Tuning a minibinder against a HicA family toxin

The surface this minibinder covered was a small hydrophobic patch on the target's helices, bordered by charged side chains, mostly positive, and by a loop bearing asparagine, tryptophan and arginine. The target was a HicA family toxin from a type II toxin-antitoxin system of Oxalobacteraceae. Every structure and every effect on binding described here came from computation, not experiment.

Target sequence: MSLTRPIESHTMNKAAEKLYAAMSANPTNWRLLELKTIAKRHRLEWHMDGSHCVFKQDDGQLLSVPSHGVIKVHYVKEFVLFVKGV

Starting binder, 92 residues long: DDDDDDIKEIFGDFKYEYKLETEWLKKNGREDLLEKLYKLFIKFLFKLIKAFKKFKGDKEELDEILILILARWRKEFAKNFGGDFFYDYNNQ

Predicted starting complex, target first:
């Protein structure tokens, strides 16, 4: 992991944040593992409910996404917003 | 223990996706591209192994780096082989 430039700031460009930025810029072709990786960095809990992974915010809001294959764009867009609201 | 499961999942996903991509190329009559795909797979396999062996940060940072490499593998496939149909095929 490395900083993108030398400035007076904390190390803010962890790999999960690079994933989040790429996902925000282009929500196509993502799988659940990337969503979980971003969620873990942002301290979101999740559990499996059948074929879906259910992410939970501190305020109790839930987002359910399919767990298999490439995640449809609308779920990825909702996940990006869900993480941003943290 | 949980980190071990994540690493196994990353490498498992990588191998499985290579298998699916290979099968898709064969199904679409593009056996001419199998060597190109193999070379790309080996390139990214080495990237994963190198990151795993040389990374000195904590486990969470390692997992994030491996998953980033995996994500870039998928995008490289889409760029060079028309992998957007994998996206459509798997999104139902």
């Amino acid at each position: 992991m490395s900083l993108t430039r030398p400035i007076e700031s904390h190390t803010m460009n962890k790999a999960a944040e690079k994933l989040y930025a790429a996902m925000s810029a282009n929500p196509t072709n993502w799988r659940l593992l990337e969503l979980k990786t971003i969620a873990k960095r942002h301290r979101l809990e999740w559990h499996m409910d059948g074929s879906h992974c259910v992410f939970k915010q501190d305020d109790g809001q839930l987002l359910s996404v399919p767990s298999h294959g490439v995640i449809k764009v609308h779920y990825v867009k909702e996940f990006v917003l869900f993480v941003k609201g943290v | 223990d949980d980190d071990d499961d994540d690493i196994k999942e990353i490498f498992g996903d990588f191998k499985y996706e290579y298998k699916l991509e290979t099968e898709w190329l064969k199904k679409n009559g593009r056996e001419d591209l199998l060597e190109k795909l193999y070379k790309l797979f080996i390139k990214f396999l080495f990237k994963l192994i190198k990151a795993f062996k040389k990374f000195k940060g904590d486990k969470e940072e390692l997992d994030e780096i491996l998953i980033l490499i995996l994500a870039r593998w998928r995008k490289e496939f889409a760029k060079n082989f028309g992998g957007d149909f994998f996206y459509d095929y798997n999104n139902q």

At the start, the binder's third helix laid Ile67 and Leu68 against target Leu19 and its neighbours, with salt bridges on either side. Its first helix ran past target Arg31 and Leu33. Each step applied one or more swaps to the running best, initially this design.

Step 1 put asparagine in place of Asp13, threonine in place of Arg74 and glutamate in place of Tyr87. Asp13 had grazed target Leu33, and Tyr87 target Val70. Arg74 had formed a salt bridge with target Glu34, lain against the like-charged Arg31 and hydrogen-bonded through its own backbone to Asn29. Computed binding went down, and the variant could not be placed reliably on the target. The lost salt bridge was a plausible cause, but the three swaps were not separated here.

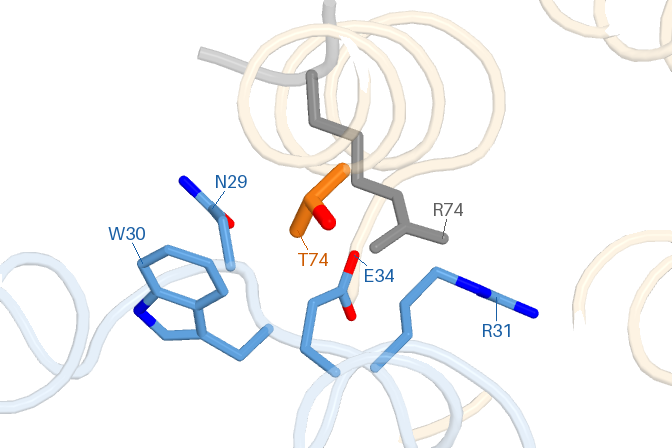
Threonine in place of Arg74 near target Asn29, Arg31 and Glu34, with the old side chain gray, the new one orange and target residues blue. In every panel, a dashed line is a polar contact in that particular model; the text goes by what most predictions agree on, which may be fewer bonds.

Step 2 tried isoleucine in place of Glu9, which rested against target Leu33 from the first helix. The prediction hardly moved, and the starting design stayed. Isoleucine only brushed Leu33, so the greasier side chain apparently added no useful packing.

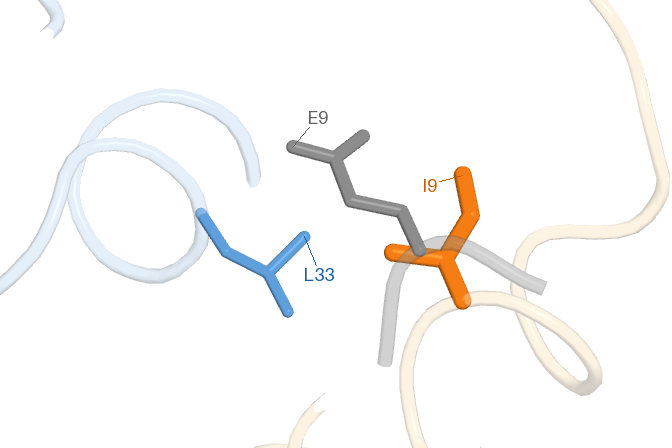
Isoleucine in place of Glu9, beside target Leu33.

Step 3 introduced arginine in place of Glu64. This third-helix glutamate had touched target Ala15, Ala16 and Thr37, hydrogen-bonded to the Ala16 backbone and paired with Arg41. The variant ranked lower and was dropped. It had no dependable modelled position, probably because a positive side chain now faced the arginine that glutamate had attracted.

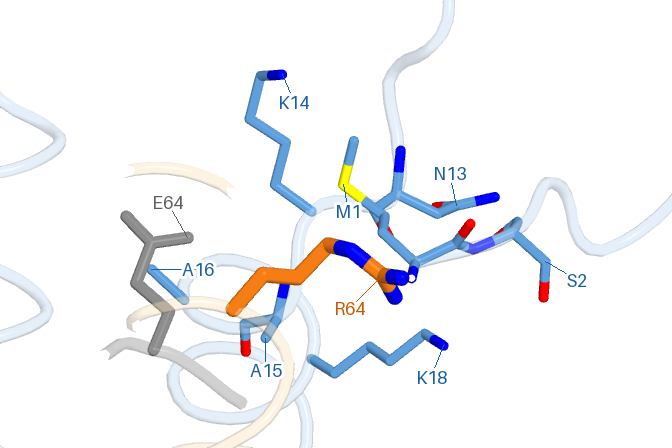
Arginine in place of Glu64, overlaid on the earlier pose near target Lys14, Ala15, Ala16 and Lys18.

Step 4 placed tyrosine in place of Gln92, the binder's last residue, which had no lasting contact with the target. Computed binding stayed about level, and the swap was not kept. The ring just reached target Lys72, seemingly too lightly to matter.

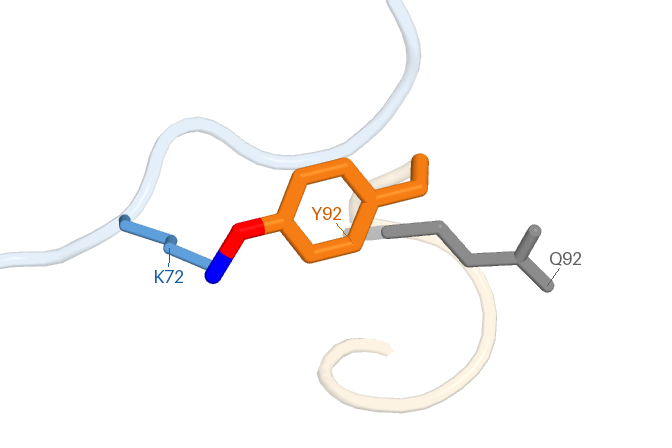
Tyrosine in place of Gln92 near target Lys72, with the old binder overlaid on the new pose.

Step 5 put leucine in place of Ile67, which sat among target Leu19, Leu33, Glu34 and Thr37. Computed binding went up sharply, and this became the running best. Leucine touched the same residues, but the binder shifted on the target. The two side chains are the same size, with leucine branching farther from the backbone and generally suiting helices better. That shape may have let the helix settle more snugly, though the contacts alone did not explain the gain.

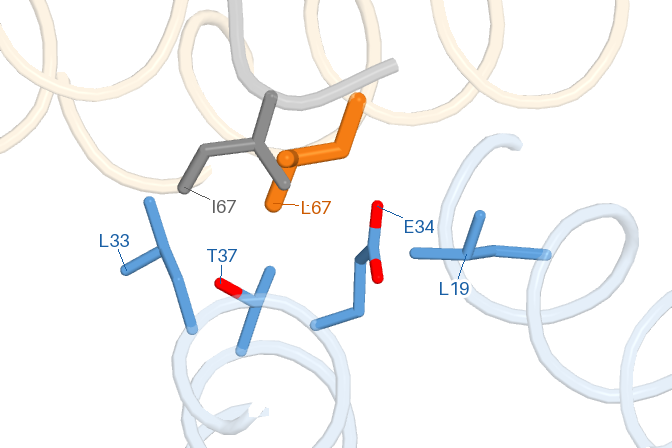
Leucine in place of Ile67, among target Leu19, Leu33, Glu34 and Thr37.

Step 6 tried glutamate in place of Arg74, which still lay against target Arg31 and paired with Glu34. The variant came out far behind in the prediction, with no trustworthy placement. Although glutamate could in principle attract Arg31, it probably turned the attraction to Glu34 into repulsion.

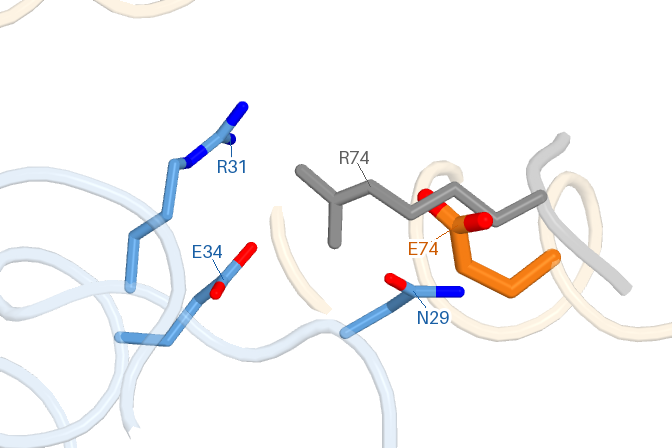
Glutamate in place of Arg74, overlaid on the earlier pose near target Asn29, Arg31 and Glu34.

Step 7 brought in tyrosine in place of Asp3. This aspartate had paired with target Lys40 at the start but had no steady partner in the running best. The swap was predicted to impair binding severely, and no reliable arrangement emerged. The contacts did not explain this, though the binder's acidic tip may have been drawn to the positive target from a distance.

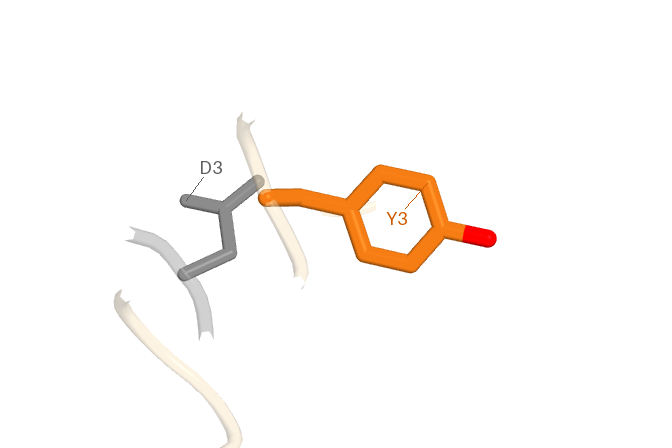
Tyrosine in place of Asp3, with no target residue near enough to draw.

Step 8 combined three loop swaps: asparagine in place of Phe55, tyrosine in place of Phe85 and leucine in place of Tyr89. Phe55 had made no steady target contact, Phe85 had grazed target Asn29, and Tyr89 had leaned on target Arg31 and Val70, hydrogen-bonding to the arginine. The design ranked far lower and could not be positioned with confidence. Leucine cannot make that hydrogen bond, and losing Phe55 might have disturbed the binder's fold, but no single swap could be blamed.

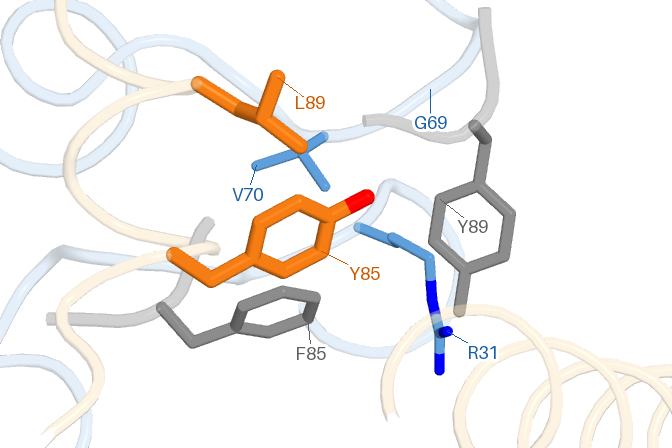
Leucine in place of Tyr89 and tyrosine in place of Phe85, overlaid on the earlier pose near target Arg31, Gly69 and Val70.

Step 9 put lysine in place of Tyr87, a loop residue now resting on target Asn29. The result was expected to be a weaker binder and was set aside. Lysine found no steady partner, while binder Phe86 moved against Asn29 and binder Asn90 touched target Val70, hydrogen-bonding to its backbone. These gains apparently did not offset losing the ring or adding positive charge near a positive surface.

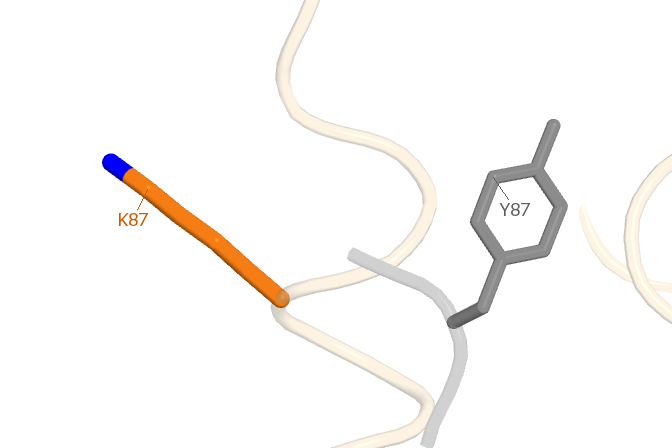
Lysine in place of Tyr87, with the old binder overlaid on the new pose and no target residue close enough to draw.

Step 10 introduced alanine in place of Ile10, leucine in place of Asp63 and glutamate in place of Asn90. Ile10 had lightly touched target Leu33, Asp63 had lacked a steady contact, and Asn90 had skimmed target His68 and Gly69. The trio came out ahead in the prediction and joined Leu67 in the running best. Ala10 still grazed Leu33, Leu63 settled against target Thr37, and Glu90 had no lasting partner. Binder Asp3 regained its salt bridge to target Lys40, and binder Phe86 met target Asn29. Extra packing along the third helix may have helped, but the credit belonged to the group.

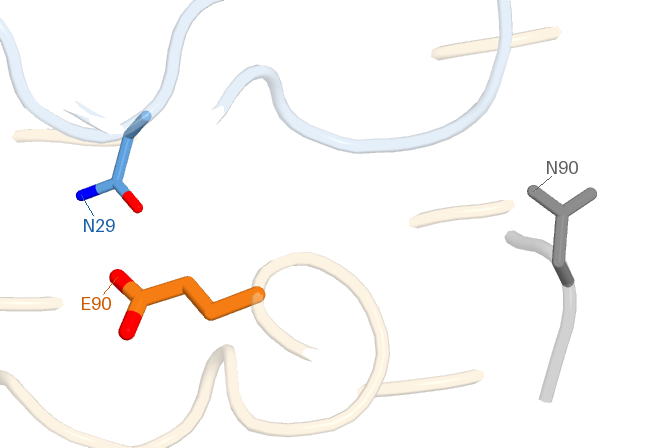
Glutamate in place of Asn90, with target Asn29 drawn and the old binder overlaid on the new pose.

Step 11 tried methionine in place of Glu64, which touched target Ala15, Ala16 and Thr37 and paired with Arg41. Computed binding fell, so glutamate stayed. Methionine lay against all of these and Leu19 too, but the salt bridge was gone. Binder Phe86 and Glu90 reached target Val70 and Gly69 respectively, while binder Glu60 stopped packing against target Lys40. Together with step 3, this suggested that negative charge mattered more here than added hydrophobic contact.

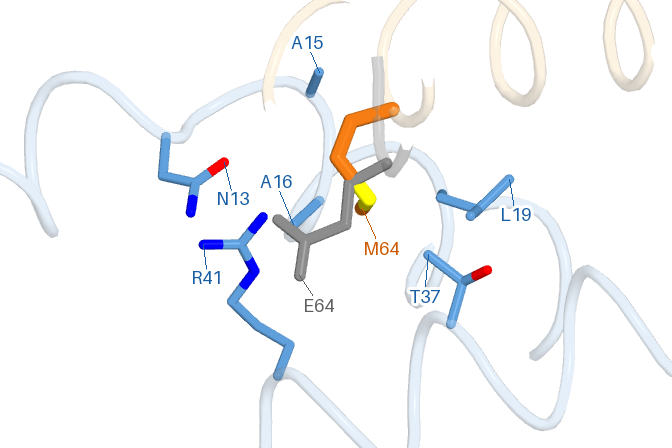
Methionine in place of Glu64, among target Ala15, Ala16, Leu19, Thr37 and Arg41.

Step 12 put asparagine in place of Asp13, this time alone. The aspartate had been lying against target Arg31. The swap was predicted to improve binding and was carried forward. Asparagine kept that contact, while binder Arg72 no longer sat near the like-charged target Lys18 and binder Phe86 left target Asn29. Eased repulsion may have contributed, but the local contacts offered no clear reason. In hindsight, the other two swaps looked the likelier trouble in step 1.

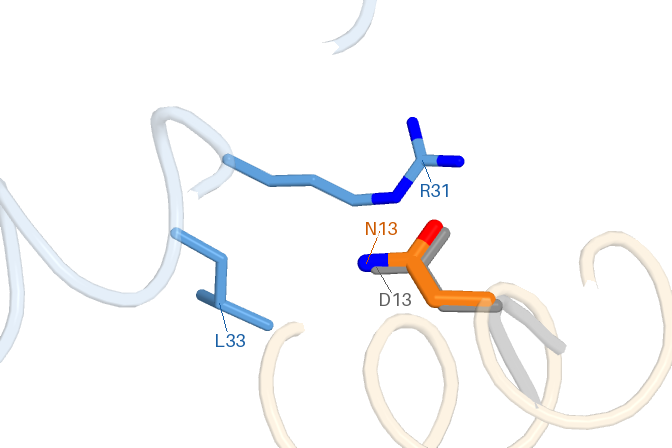
Asparagine in place of Asp13, beside target Arg31 and Leu33.

Step 13 brought in aspartate in place of Tyr16, a first-helix residue that only brushed target Arg31. The variant ranked far below the running best. Aspartate made no steady contact and the binder shifted, losing the packing of Glu17 against target Arg31 and of Leu63 against target Thr37. The tyrosine may have braced the binder's helices, which would explain an effect so much larger than its contact.

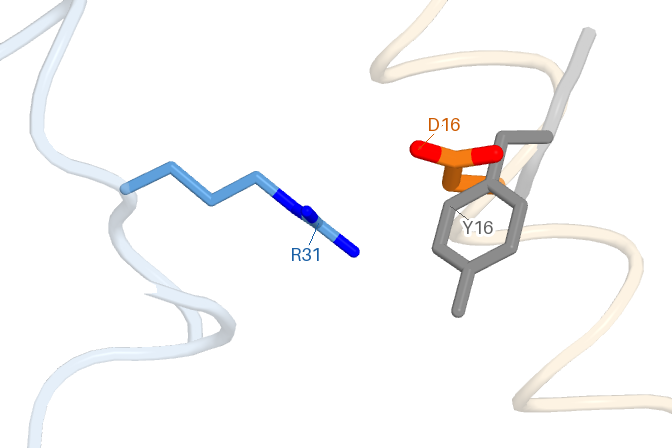
Aspartate in place of Tyr16, near target Arg31.

Step 14 again put glutamate in place of Arg74. By now the arginine rested on target Asn29 and hydrogen-bonded to its backbone, while staying near Arg31 and paired with Glu34. Computed binding dropped steeply, and no convincing placement was found. The swaps adopted since step 6 had evidently not made the charge reversal tolerable.

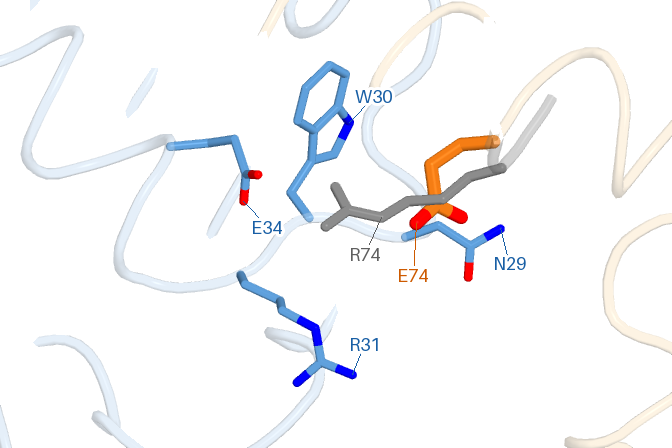
Glutamate in place of Arg74, overlaid on the earlier pose near target Asn29, Trp30, Arg31 and Glu34.

Step 15 tried phenylalanine in place of Arg74, with its same ties to target Asn29 and Glu34. This variant was expected to be a much weaker binder, and its position was uncertain. Since a neutral ring also fared badly, repulsion could not be the whole story at this position. More likely, arginine's own salt bridge and hydrogen bonding were needed.

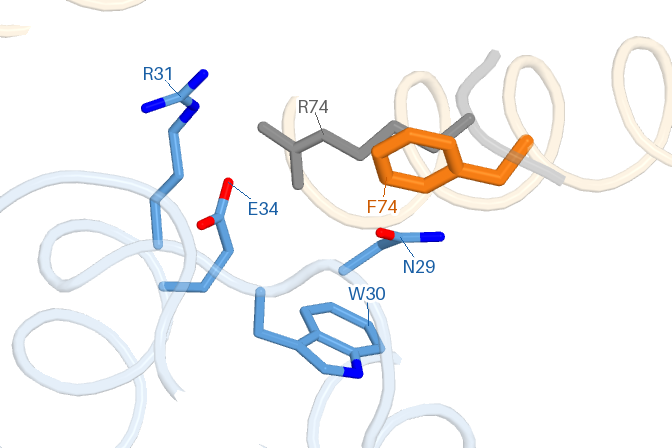
Phenylalanine in place of Arg74, overlaid on the earlier pose near target Asn29, Trp30, Arg31 and Glu34.

Step 16 introduced isoleucine in place of Leu68, which covered target Ala15, Lys18 and Leu19. The two designs ranked about equally, and leucine stayed. Isoleucine reached the same residues, suggesting that this spot was less particular about branching than position 67.

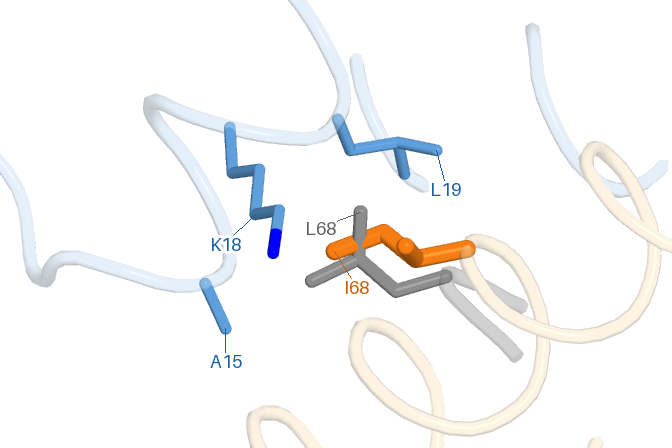
Isoleucine in place of Leu68, against target Ala15, Lys18 and Leu19.

Step 17 put tyrosine in place of Glu17, which lay along target Arg31 and formed a salt bridge with it. The variant came out behind in the prediction. Tyrosine still touched Arg31 and hydrogen-bonded to target Glu34 and the Asn29 backbone. The binder shifted, adding contacts from Asn13 and Tyr16 to Arg31 and from Leu63 to target Leu33. However, binder Glu60, Glu64 and Leu68 lost their packing against target Arg41, Ala15 and Leu19 respectively. The new contacts probably could not repay a lost salt bridge and a loosened third helix.

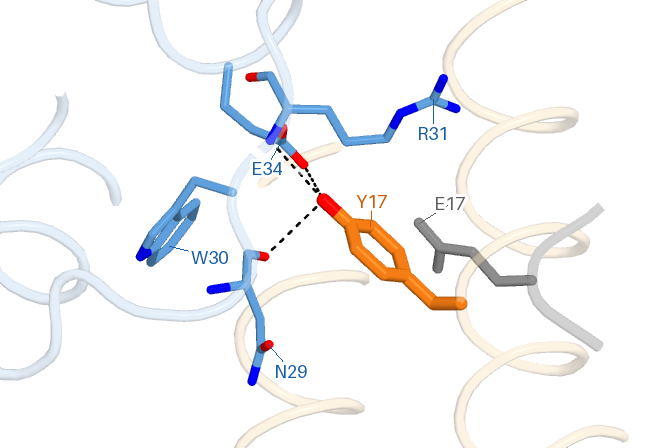
Tyrosine in place of Glu17, near target Asn29, Trp30, Arg31 and Glu34.

The best design overall was the one from step 12, carrying Ala10, Asn13, Leu63, Leu67 and Glu90 as its changes. It ranked far higher than the start, and its interface was predicted with confidence.

Final binder: DDDDDDIKEAFGNFKYEYKLETEWLKKNGREDLLEKLYKLFIKFLFKLIKAFKKFKGDKEELLEILLLILARWRKEFAKNFGGDFFYDYENQ

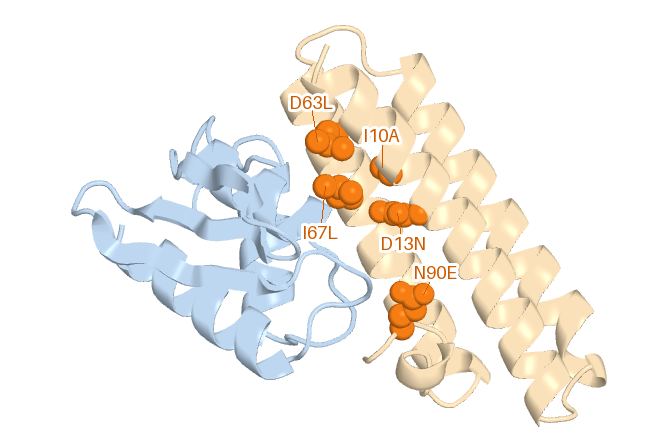
The final complex, with the target pale blue, the binder pale orange and side chains that differ from the start as orange spheres.

Against this target, the predictions favored a hydrophobic centre on the binder's third helix. That meant leucine rather than isoleucine at 67, between target Leu19 and Leu33, and either one at 68. Leu63 extended the patch over target Thr37, though it was only tested in company. Around that centre they favored matched charges: binder Glu64 facing target Arg41 alongside the untested Glu60, binder Glu17 facing target Arg31, and especially binder Arg74 facing target Glu34. At binder position 13, neutral asparagine did better than aspartate.

The predictions argued against reversing those charge pairs or trading them for hydrophobic or aromatic side chains, even when new contacts appeared. They also favored keeping binder Asp3, Tyr16 and Tyr87, whose light or intermittent contacts did not make them safe to replace.